Scientist: The target is the UPF0235 protein A2Y07_10815 from Planctomycetota, possibly a single domain of it: MGDAVEQAGSDVIINLKIVPGSSKTAISGLLDGRLKIKIAAPPEKGKANECLIDFLAGRLGVKKNDLSVISGQTSPVKQVRACCVTVEKVRQKLGL

The starting binder is a nanobody: QVQLVETGGGLVQAGGSLRLSCAASGNISRFAAMGWYRQAPGKQRELVAAISSTGRTGYADSVQGRFTISRDNAKNAVYLQMNSLTPEDTAVYFCNAREPDTSGNPTAGLYWGQGTQVTVSS

The two are predicted to dock like this:
Amino acid sequence: MGDAVEQAGSDVIINLKIVPGSSKTAISGLLDGRLKIKIAAPPEKGKANECLIDFLAGRLGVKKNDLSVISGQTSPVKQVRACCVTVEKVRQKLGL
Amino acid sequence: QVQLVETGGGLVQAGGSLRLSCAASGNISRFAAMGWYRQAPGKQRELVAAISSTGRTGYADSVQGRFTISRDNAKNAVYLQMNSLTPEDTAVYFCNAREPDTSGNPTAGLYWGQGTQVTVSS
Repeated sequence: MGDAVEQAGSDVIINLKIVPGSSKTAISGLLDGRLKIKIAAPPEKGKANECLIDFLAGRLGVKKNDLSVISGQTSPVKQVRACCVTVEKVRQKLGL
Repeated sequence: QVQLVETGGGLVQAGGSLRLSCAASGNISRFAAMGWYRQAPGKQRELVAAISSTGRTGYADSVQGRFTISRDNAKNAVYLQMNSLTPEDTAVYFCNAREPDTSGNPTAGLYWGQGTQVTVSS
């Protein structure tokens, strides 16, 4: 059983599942140890990741440059690295 | 090869202050992030503070408002100013650094120092 968020050095790794078909971007719970996020993004390639990063930056109170998609660039199963935050803070901000 | 060396630890009375330094053998501007962990007796390591290459900082809730991380590229060092210390801050403090991520492996490019002991007496 995996944790949706894990501390890796100065970073937190957020394990995600992207769910299509939403009118707004929102966290929608957990699925198989991954944080489900509904993404309301245009169909163009790359826009879902951009929307995801914008959403997470806002929720975590960090800059977009502090976040990167490190796995699953073109997959609904993704990992995002959040730089220079504690796992405790990320859980708090994400409601975990 | 990069080496990280912590200094500034020691014994201090509760309420006191210490400043830890982390010196690097290489240019610290190359790292995407640097930070301080601590490990108290019988506890797991925990991230205490971190600073990004752009200067954004993050802190554990237990030290927020009391500890300040900073970096000085000219001195090639990262610092941890620890104020209002309590016995619960007693631990070995470790500096770490991470290279920019080019691989997708979350633990790749992490370097660790040997640690410096901080002991806070009541």

How does it sit?

Colleague: All structures and binding effects here are predicted, not measured, and residues are numbered sequentially along each chain. The nanobody's framework residue Tyr37 hydrogen-bonds to the backbone of target Gly9, while Leu47 lies against target Gln7, Ser10 and Thr86. In CDR2, Ala50 meets target Ser10 and Cys84. Binder Arg56, Asp61, Arg98 and Asp101 form salt bridges with target Asp66, Lys89, Asp11 and Arg81, respectively.

Scientist: What happens with A50M and R98E?

Colleague: Predicted binding is greatly reduced, and no reliable pose emerges. Methionine adds bulk where binder Ala50 meets the target, and glutamate in CDR3 would replace the attraction to target Asp11 with repulsion. Either could be responsible.

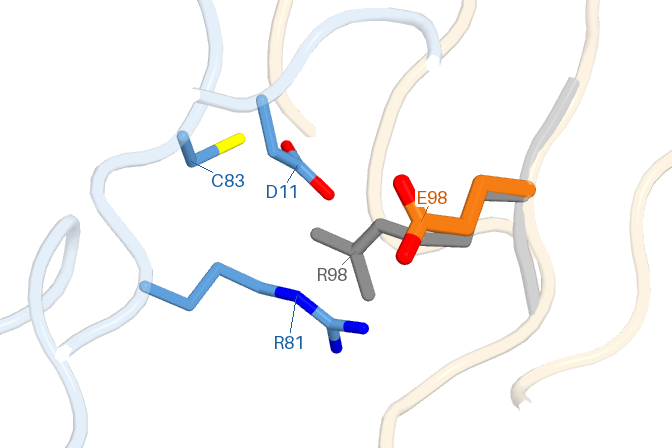
R98E laid onto the earlier pose near target Asp11 and Arg81, with the old side chain gray, the new one orange and target residues blue. Throughout, dashed lines are the polar contacts of just the one model drawn; some don't hold up in repeat predictions, and the text doesn't count them.

Scientist: How about R56Y, R98I, D101Y and N105D?

Colleague: That trial scores far below the baseline, still the starting design, and its placement is uncertain. The first three mutations remove the charges that pair with target Asp66, Asp11 and Arg81. Binder Asn105 only grazes Arg81, so the lost salt bridges are the likelier cause.

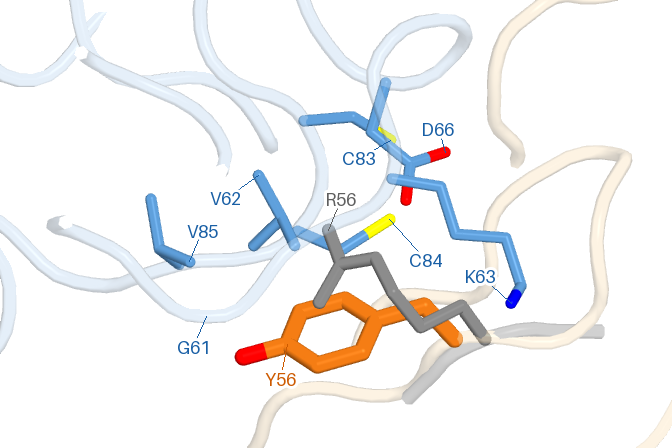
R56Y near target Asp66, Cys83 and Cys84.

Scientist: And M34Y, G35S, R98Y and N105W?

Colleague: Computed binding goes down sharply, without a dependable pose. Tyrosine cannot reproduce binder Arg98's charge pairing with target Asp11. The other mutations enlarge residues that skim the target, 34 and 35 in CDR1 beside Ser10 and 105 beside Arg81, so crowding may contribute.

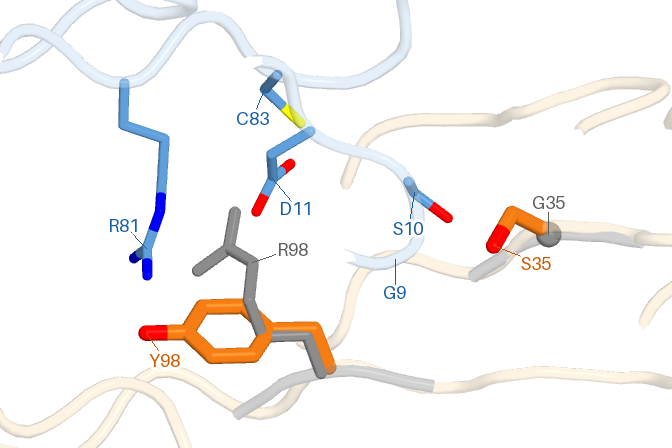
R98Y and G35S laid onto the earlier pose near target Ser10, Asp11 and Arg81.

Scientist: What do S52F, R98Y, D101G and P106I do?

Colleague: The predicted effect is strongly negative, and the binder has no settled position. Both CDR3 salt bridges are forfeited, along with the rigid proline resting on target Ile13. Phenylalanine also adds a ring near target Asp66 and Cys84. These effects cannot be separated.

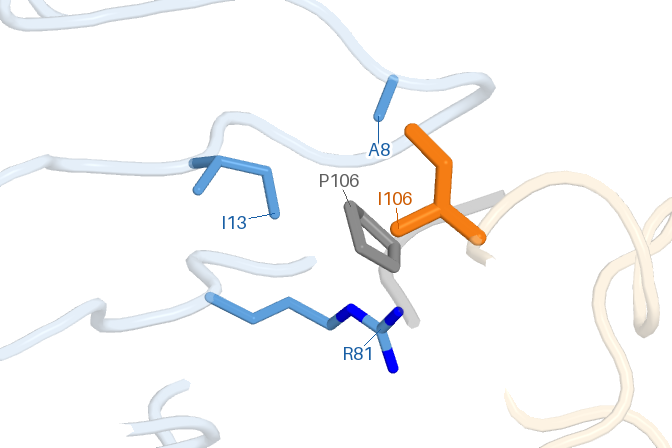
P106I laid onto the earlier pose near target Ala8, Ile13 and Arg81.

Scientist: What about A50N alone?

Colleague: It is predicted to be highly deleterious, enough to leave the pose in doubt. Alanine's methyl group fits against target Ser10 and Cys84. I infer that there is little room for more, and a buried amide would also need hydrogen-bond partners.

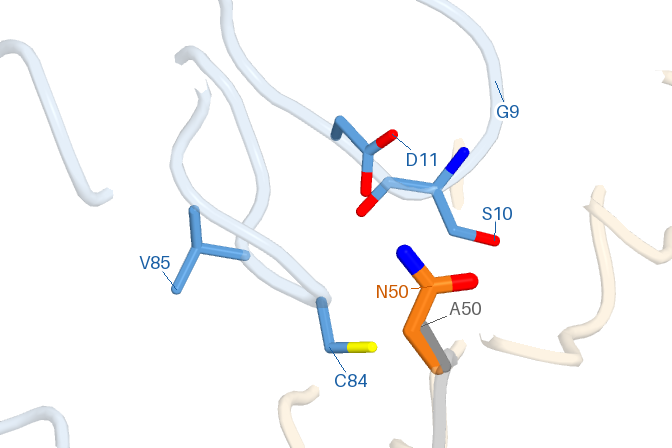
A50N laid onto the earlier pose near target Ser10 and Cys84.

Scientist: How do R56K and L110I fare?

Colleague: Predicted binding is improved, and this becomes the baseline. Binder Lys56 still lies against target Asp66, but lacks arginine's salt bridge and its hydrogen bonds to the Cys83 and Cys84 backbone. In CDR3, Ile110 brushes target Ala8 and Gly9, where leucine pressed on Gly9. These lighter contacts don't explain the gain, and neither mutation can claim it alone.

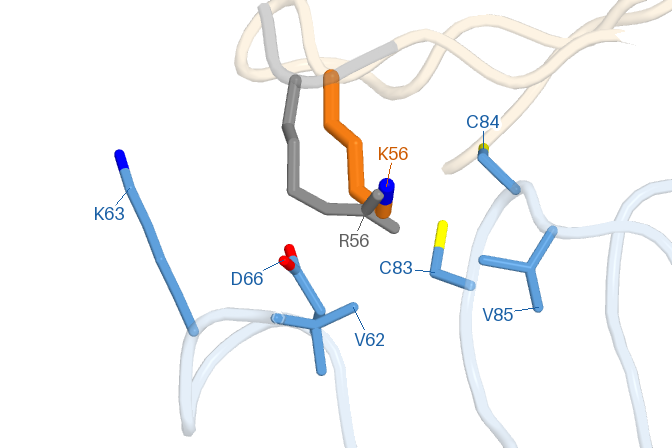
R56K near target Asp66, Cys83 and Cys84.

Scientist: From there, what does S103R do?

Colleague: Computed binding goes down. Serine at this CDR3 position has no lasting target contact, while arginine just reaches target Gln73, and the binder shifts. Its Tyr37 trades the backbone hydrogen bond at target Gly9 for one at Ser10, and its Leu47 leaves Gln7 and Thr86. Binder Ser52 and Thr54 gain hydrogen bonds to target Asp66, which apparently don't compensate.

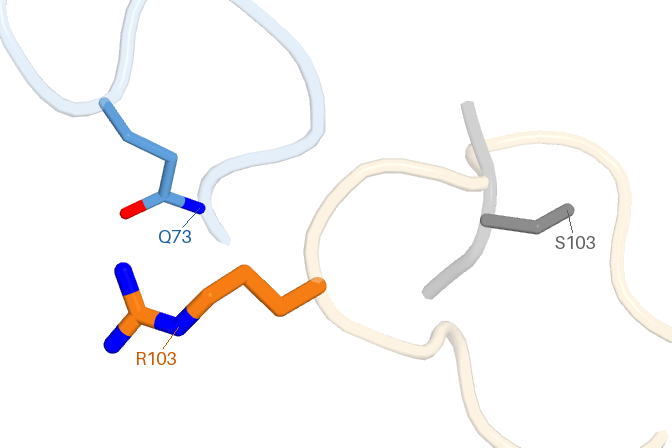
S103R near target Gln73, with the old binder laid onto the new pose.

Scientist: And G104R, next door?

Colleague: It scores above the baseline and is carried forward. Glycine only grazes target Ile70, while arginine lightly touches both Ile70 and Gln79. Binder Asp101 also settles against target Arg81. The long side chain may help seat CDR3 along these strands, though its own contacts are faint.

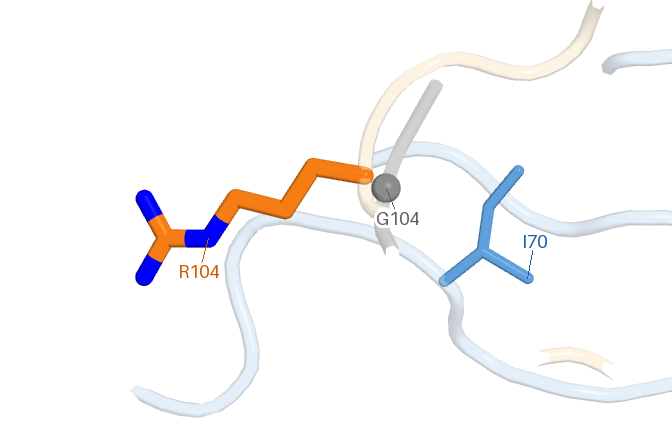
G104R beside target Ile70.

Scientist: What comes of G35Q, A50L, K56S and G58L?

Colleague: Predicted binding is heavily reduced, with no trustworthy pose. Three small binder residues near target Ser10 and Cys84 all grow, which probably crowds that patch. Serine also lacks the reach of binder Lys56, which in this baseline touches target Asp66 and hydrogen-bonds to the Cys84 backbone.

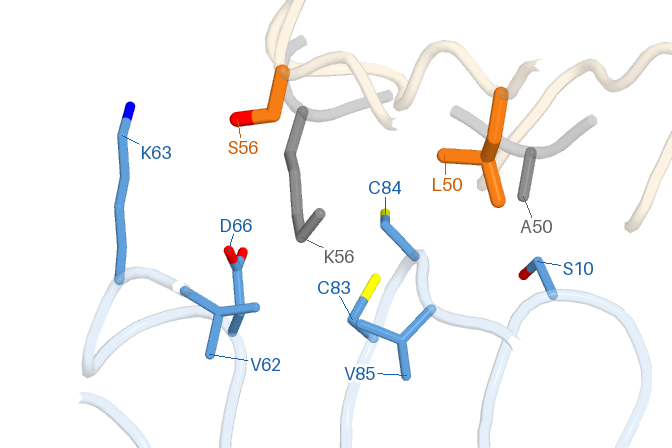
A50L and K56S near target Ser10, Asp66 and Cys84.

Scientist: What about I51F by itself?

Colleague: The predicted effect is negative, and large. Either side chain at this CDR2 position makes only glancing contact with target Cys84. Binder Lys56 now leans on Cys84 but loses its backbone hydrogen bond there. The ring may disturb CDR2's own packing, since such small contact changes hardly explain the drop.

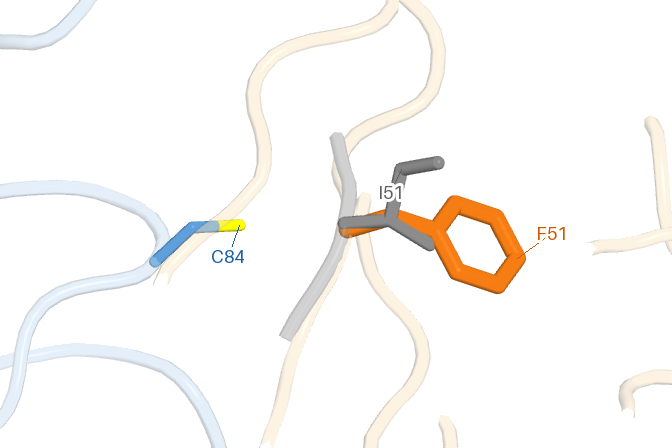
I51F near target Cys84.

Scientist: And A50M, I51Y, D101L and R104I together?

Colleague: They score far below the baseline, and the complex cannot be modelled with confidence. Binder positions 50 and 51 both gain bulk near target Cys84, echoing the single mutations there. CDR3 also gives up Asp101's salt bridge to target Arg81 and its hydrogen bond to Ser68, plus the arginine beside Ile70.

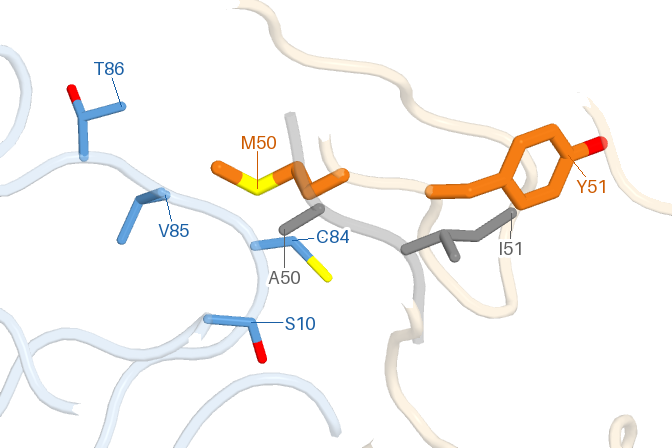
A50M and I51Y near target Ser10 and Cys84.

Scientist: How about A33S, G35N, S52D and Y59P?

Colleague: This set is predicted to be severely deleterious, and gives no clear pose. All four original residues touch the target only lightly. Serine and asparagine add polar bulk near target Ser10, aspartate puts negative charge in the vicinity of target Asp66, and proline could distort the binder strand facing Thr86 and Lys89.

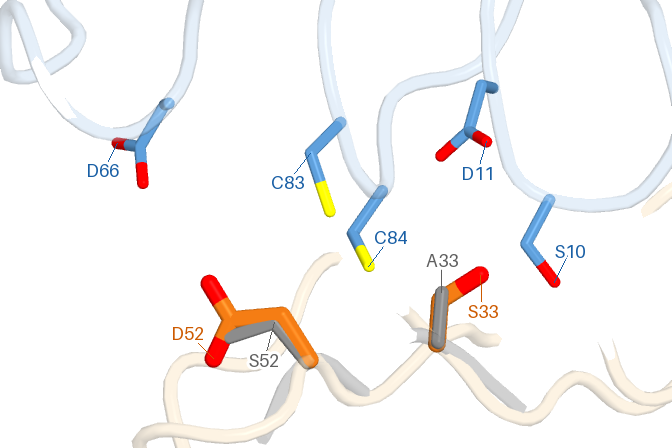
A33S and S52D laid onto the earlier pose near target Ser10, Asp11, Asp66 and Cys84.

Scientist: What happens with T57I, N96T, T102G and S103R?

Colleague: Computed binding goes up, and all four join the baseline. Binder position 57 still just brushes target Cys84, Thr96 gives up asparagine's hydrogen bond to target Ser10, and 102 and 103 make no persistent contact. Framework Trp112 now meets target Gly9, while binder Lys56 loses its Cys84 hydrogen bond and Asp101 sits less snugly against Arg81. The contacts single out no cause. S103R scores lower alone on an earlier baseline, so its effect may depend on context, or be outweighed here.

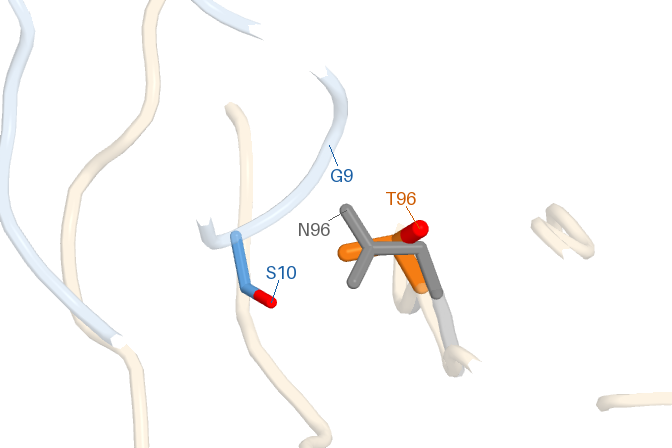
N96T near target Gly9 and Ser10.

Scientist: What do D101S and N105S do?

Colleague: Predicted binding is essentially unchanged, so the baseline stays. Both serines lightly touch target Arg81, replacing binder Asp101's salt bridge and an asparagine with no steady contact. That bridge seems dispensable, at least in this pairing, perhaps because water competes for the charges.

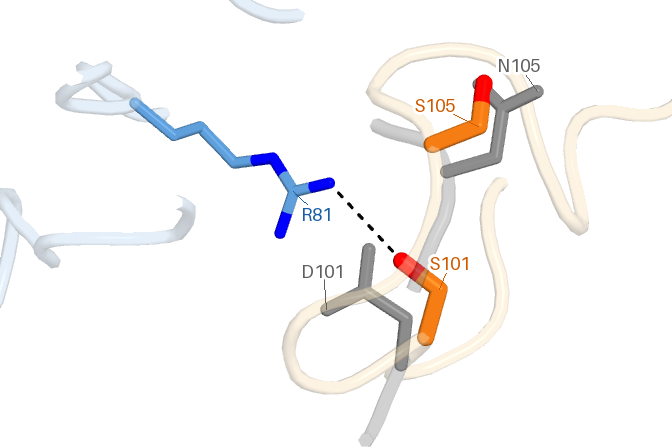
D101S and N105S near target Arg81.

Scientist: And I51Y with R103N?

Colleague: The pair scores below the baseline. Binder Tyr51 skims target Cys84 just as isoleucine does, and Asn103 picks up a faint contact with target Ile70 where arginine has none. The contacts offer little explanation, though a ring at 51 is a suspect, given I51F.

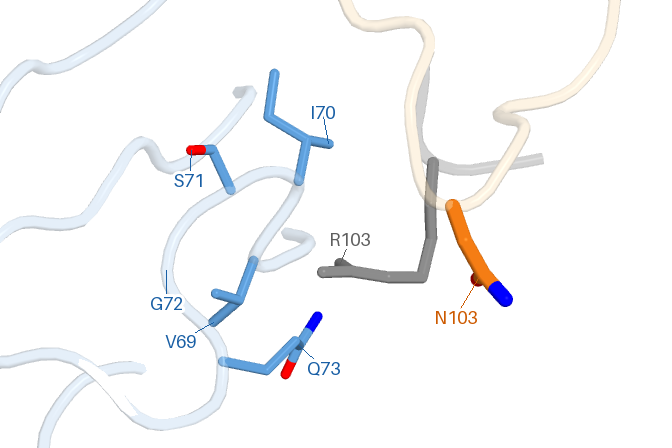
R103N near target Ile70 and Gln73.

Scientist: What about I57L, R98G, R104Q and P106E?

Colleague: Computed binding goes down steeply. Binder Leu57 keeps a slight touch on target Cys84, but CDR3 loses much of its hold. Gly98 abandons target Asp11 and Arg81, Gln104 misses Ile70, and Glu106 exchanges proline's hydrophobic contacts with Ile13 and Ile70 for a brush with Gln7. Binder Trp112 also leaves target Gly9, and a new contact between Lys56 and target Cys84 seems poor compensation.

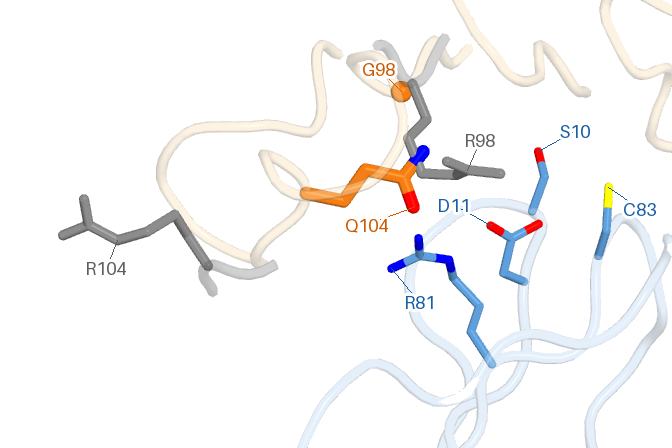
R98G and R104Q, with target Ser10, Asp11 and Arg81.

Scientist: How do A33Y and P106I fare?

Colleague: The predicted effect is strongly negative, with no convincing pose. Binder Ala33 sits close to target Ser10, Asp11, Cys83 and Cys84, where tyrosine may not fit. Isoleucine keeps position 106 hydrophobic for target Ile13 and Ile70, but lacks proline's restraint on the loop. Either could matter.

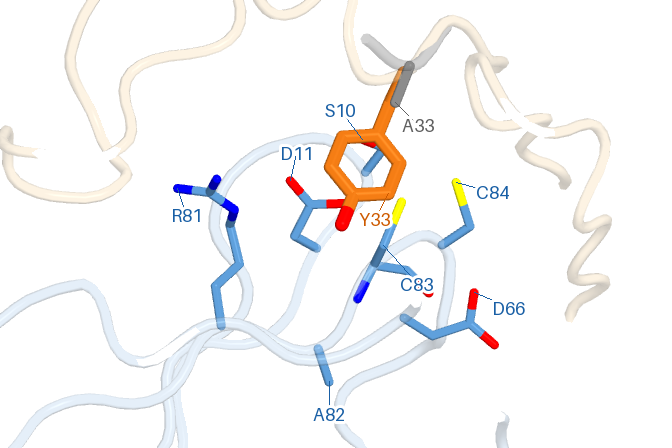
A33Y laid onto the earlier pose near target Ser10, Asp11, Cys83 and Cys84.

Scientist: And A50I, R98Y, T107L and I110E?

Colleague: Predicted binding is much reduced. The binder shifts, with Ile50 reaching target Val85 as well as Ser10 and Cys84, and Tyr98 leaving Asp11 and Arg81 for Gly9 and Ser10. Glu110 loses the contacts isoleucine now makes with target Ala8 and Gly9, while 107 stays clear of the target. Binder Lys56 gains a salt bridge to target Asp66, but Tyr37 and Leu47 loosen from target Gly9 and Ser10. New contacts apparently don't make up for the displaced fit.

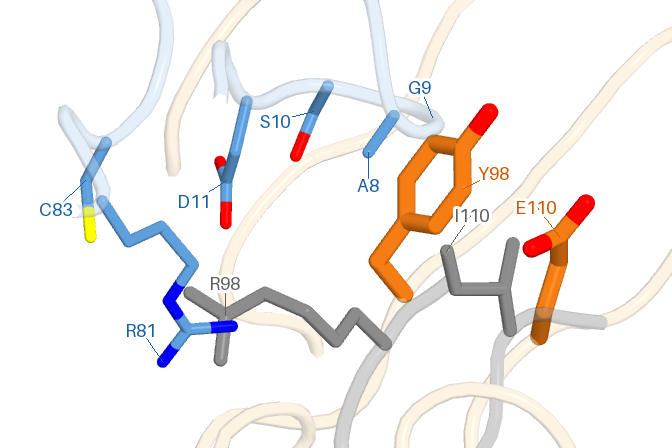
R98Y and I110E near target Ala8, Gly9, Asp11 and Arg81.

Scientist: Which design comes out best overall?

Colleague: The one carrying R56K, T57I, N96T, T102G, S103R, G104R and L110I. Its predicted binding is far above the starting design's, and its interface is modelled with confidence: QVQLVETGGGLVQAGGSLRLSCAASGNISRFAAMGWYRQAPGKQRELVAAISSTGKIGYADSVQGRFTISRDNAKNAVYLQMNSLTPEDTAVYFCTAREPDGRRNPTAGIYWGQGTQVTVSS

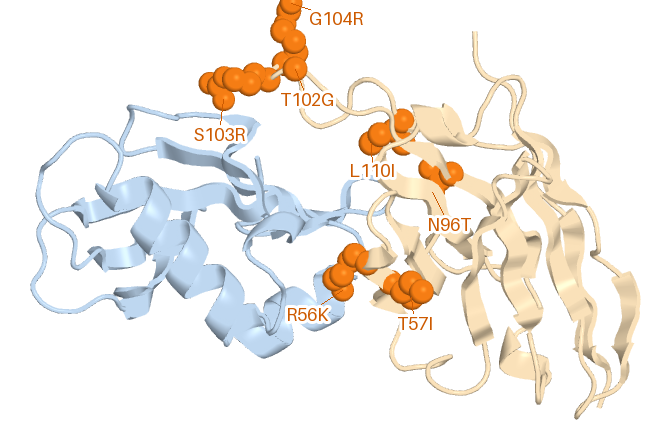
The final complex, with the target pale blue, the binder pale orange and side chains that differ from the start as orange spheres.

Scientist: So what does this target want from a binder?

Colleague: The predictions favor a close fit around target residues 7 to 11. Binder Tyr37 hydrogen-bonds to the Gly9 backbone, with hydrophobic Leu47, Ile110 and Trp112 alongside. Position 50 is best kept as alanine against target Ser10 and Cys84, since every larger replacement scores far lower, though only asparagine is tested alone.

They also favor binder Arg98 pairing with target Asp11, despite the like charge of nearby Arg81. Every variant lacking it falls sharply, although always with other mutations present. Proline suits 106, against target Ile13 and Ile70, lysine serves at 56 beside target Asp66, and arginine at 104 is the only gain traced to a single mutation. The salt bridge from binder Asp101 looks optional.

The predictions argue against aromatic rings at binder position 51 and, less certainly, against added bulk at 33 and 35 or negative charge at 106 and 110. They favor preserving the fit around target Ser10 and Cys84 over adding contacts that displace it.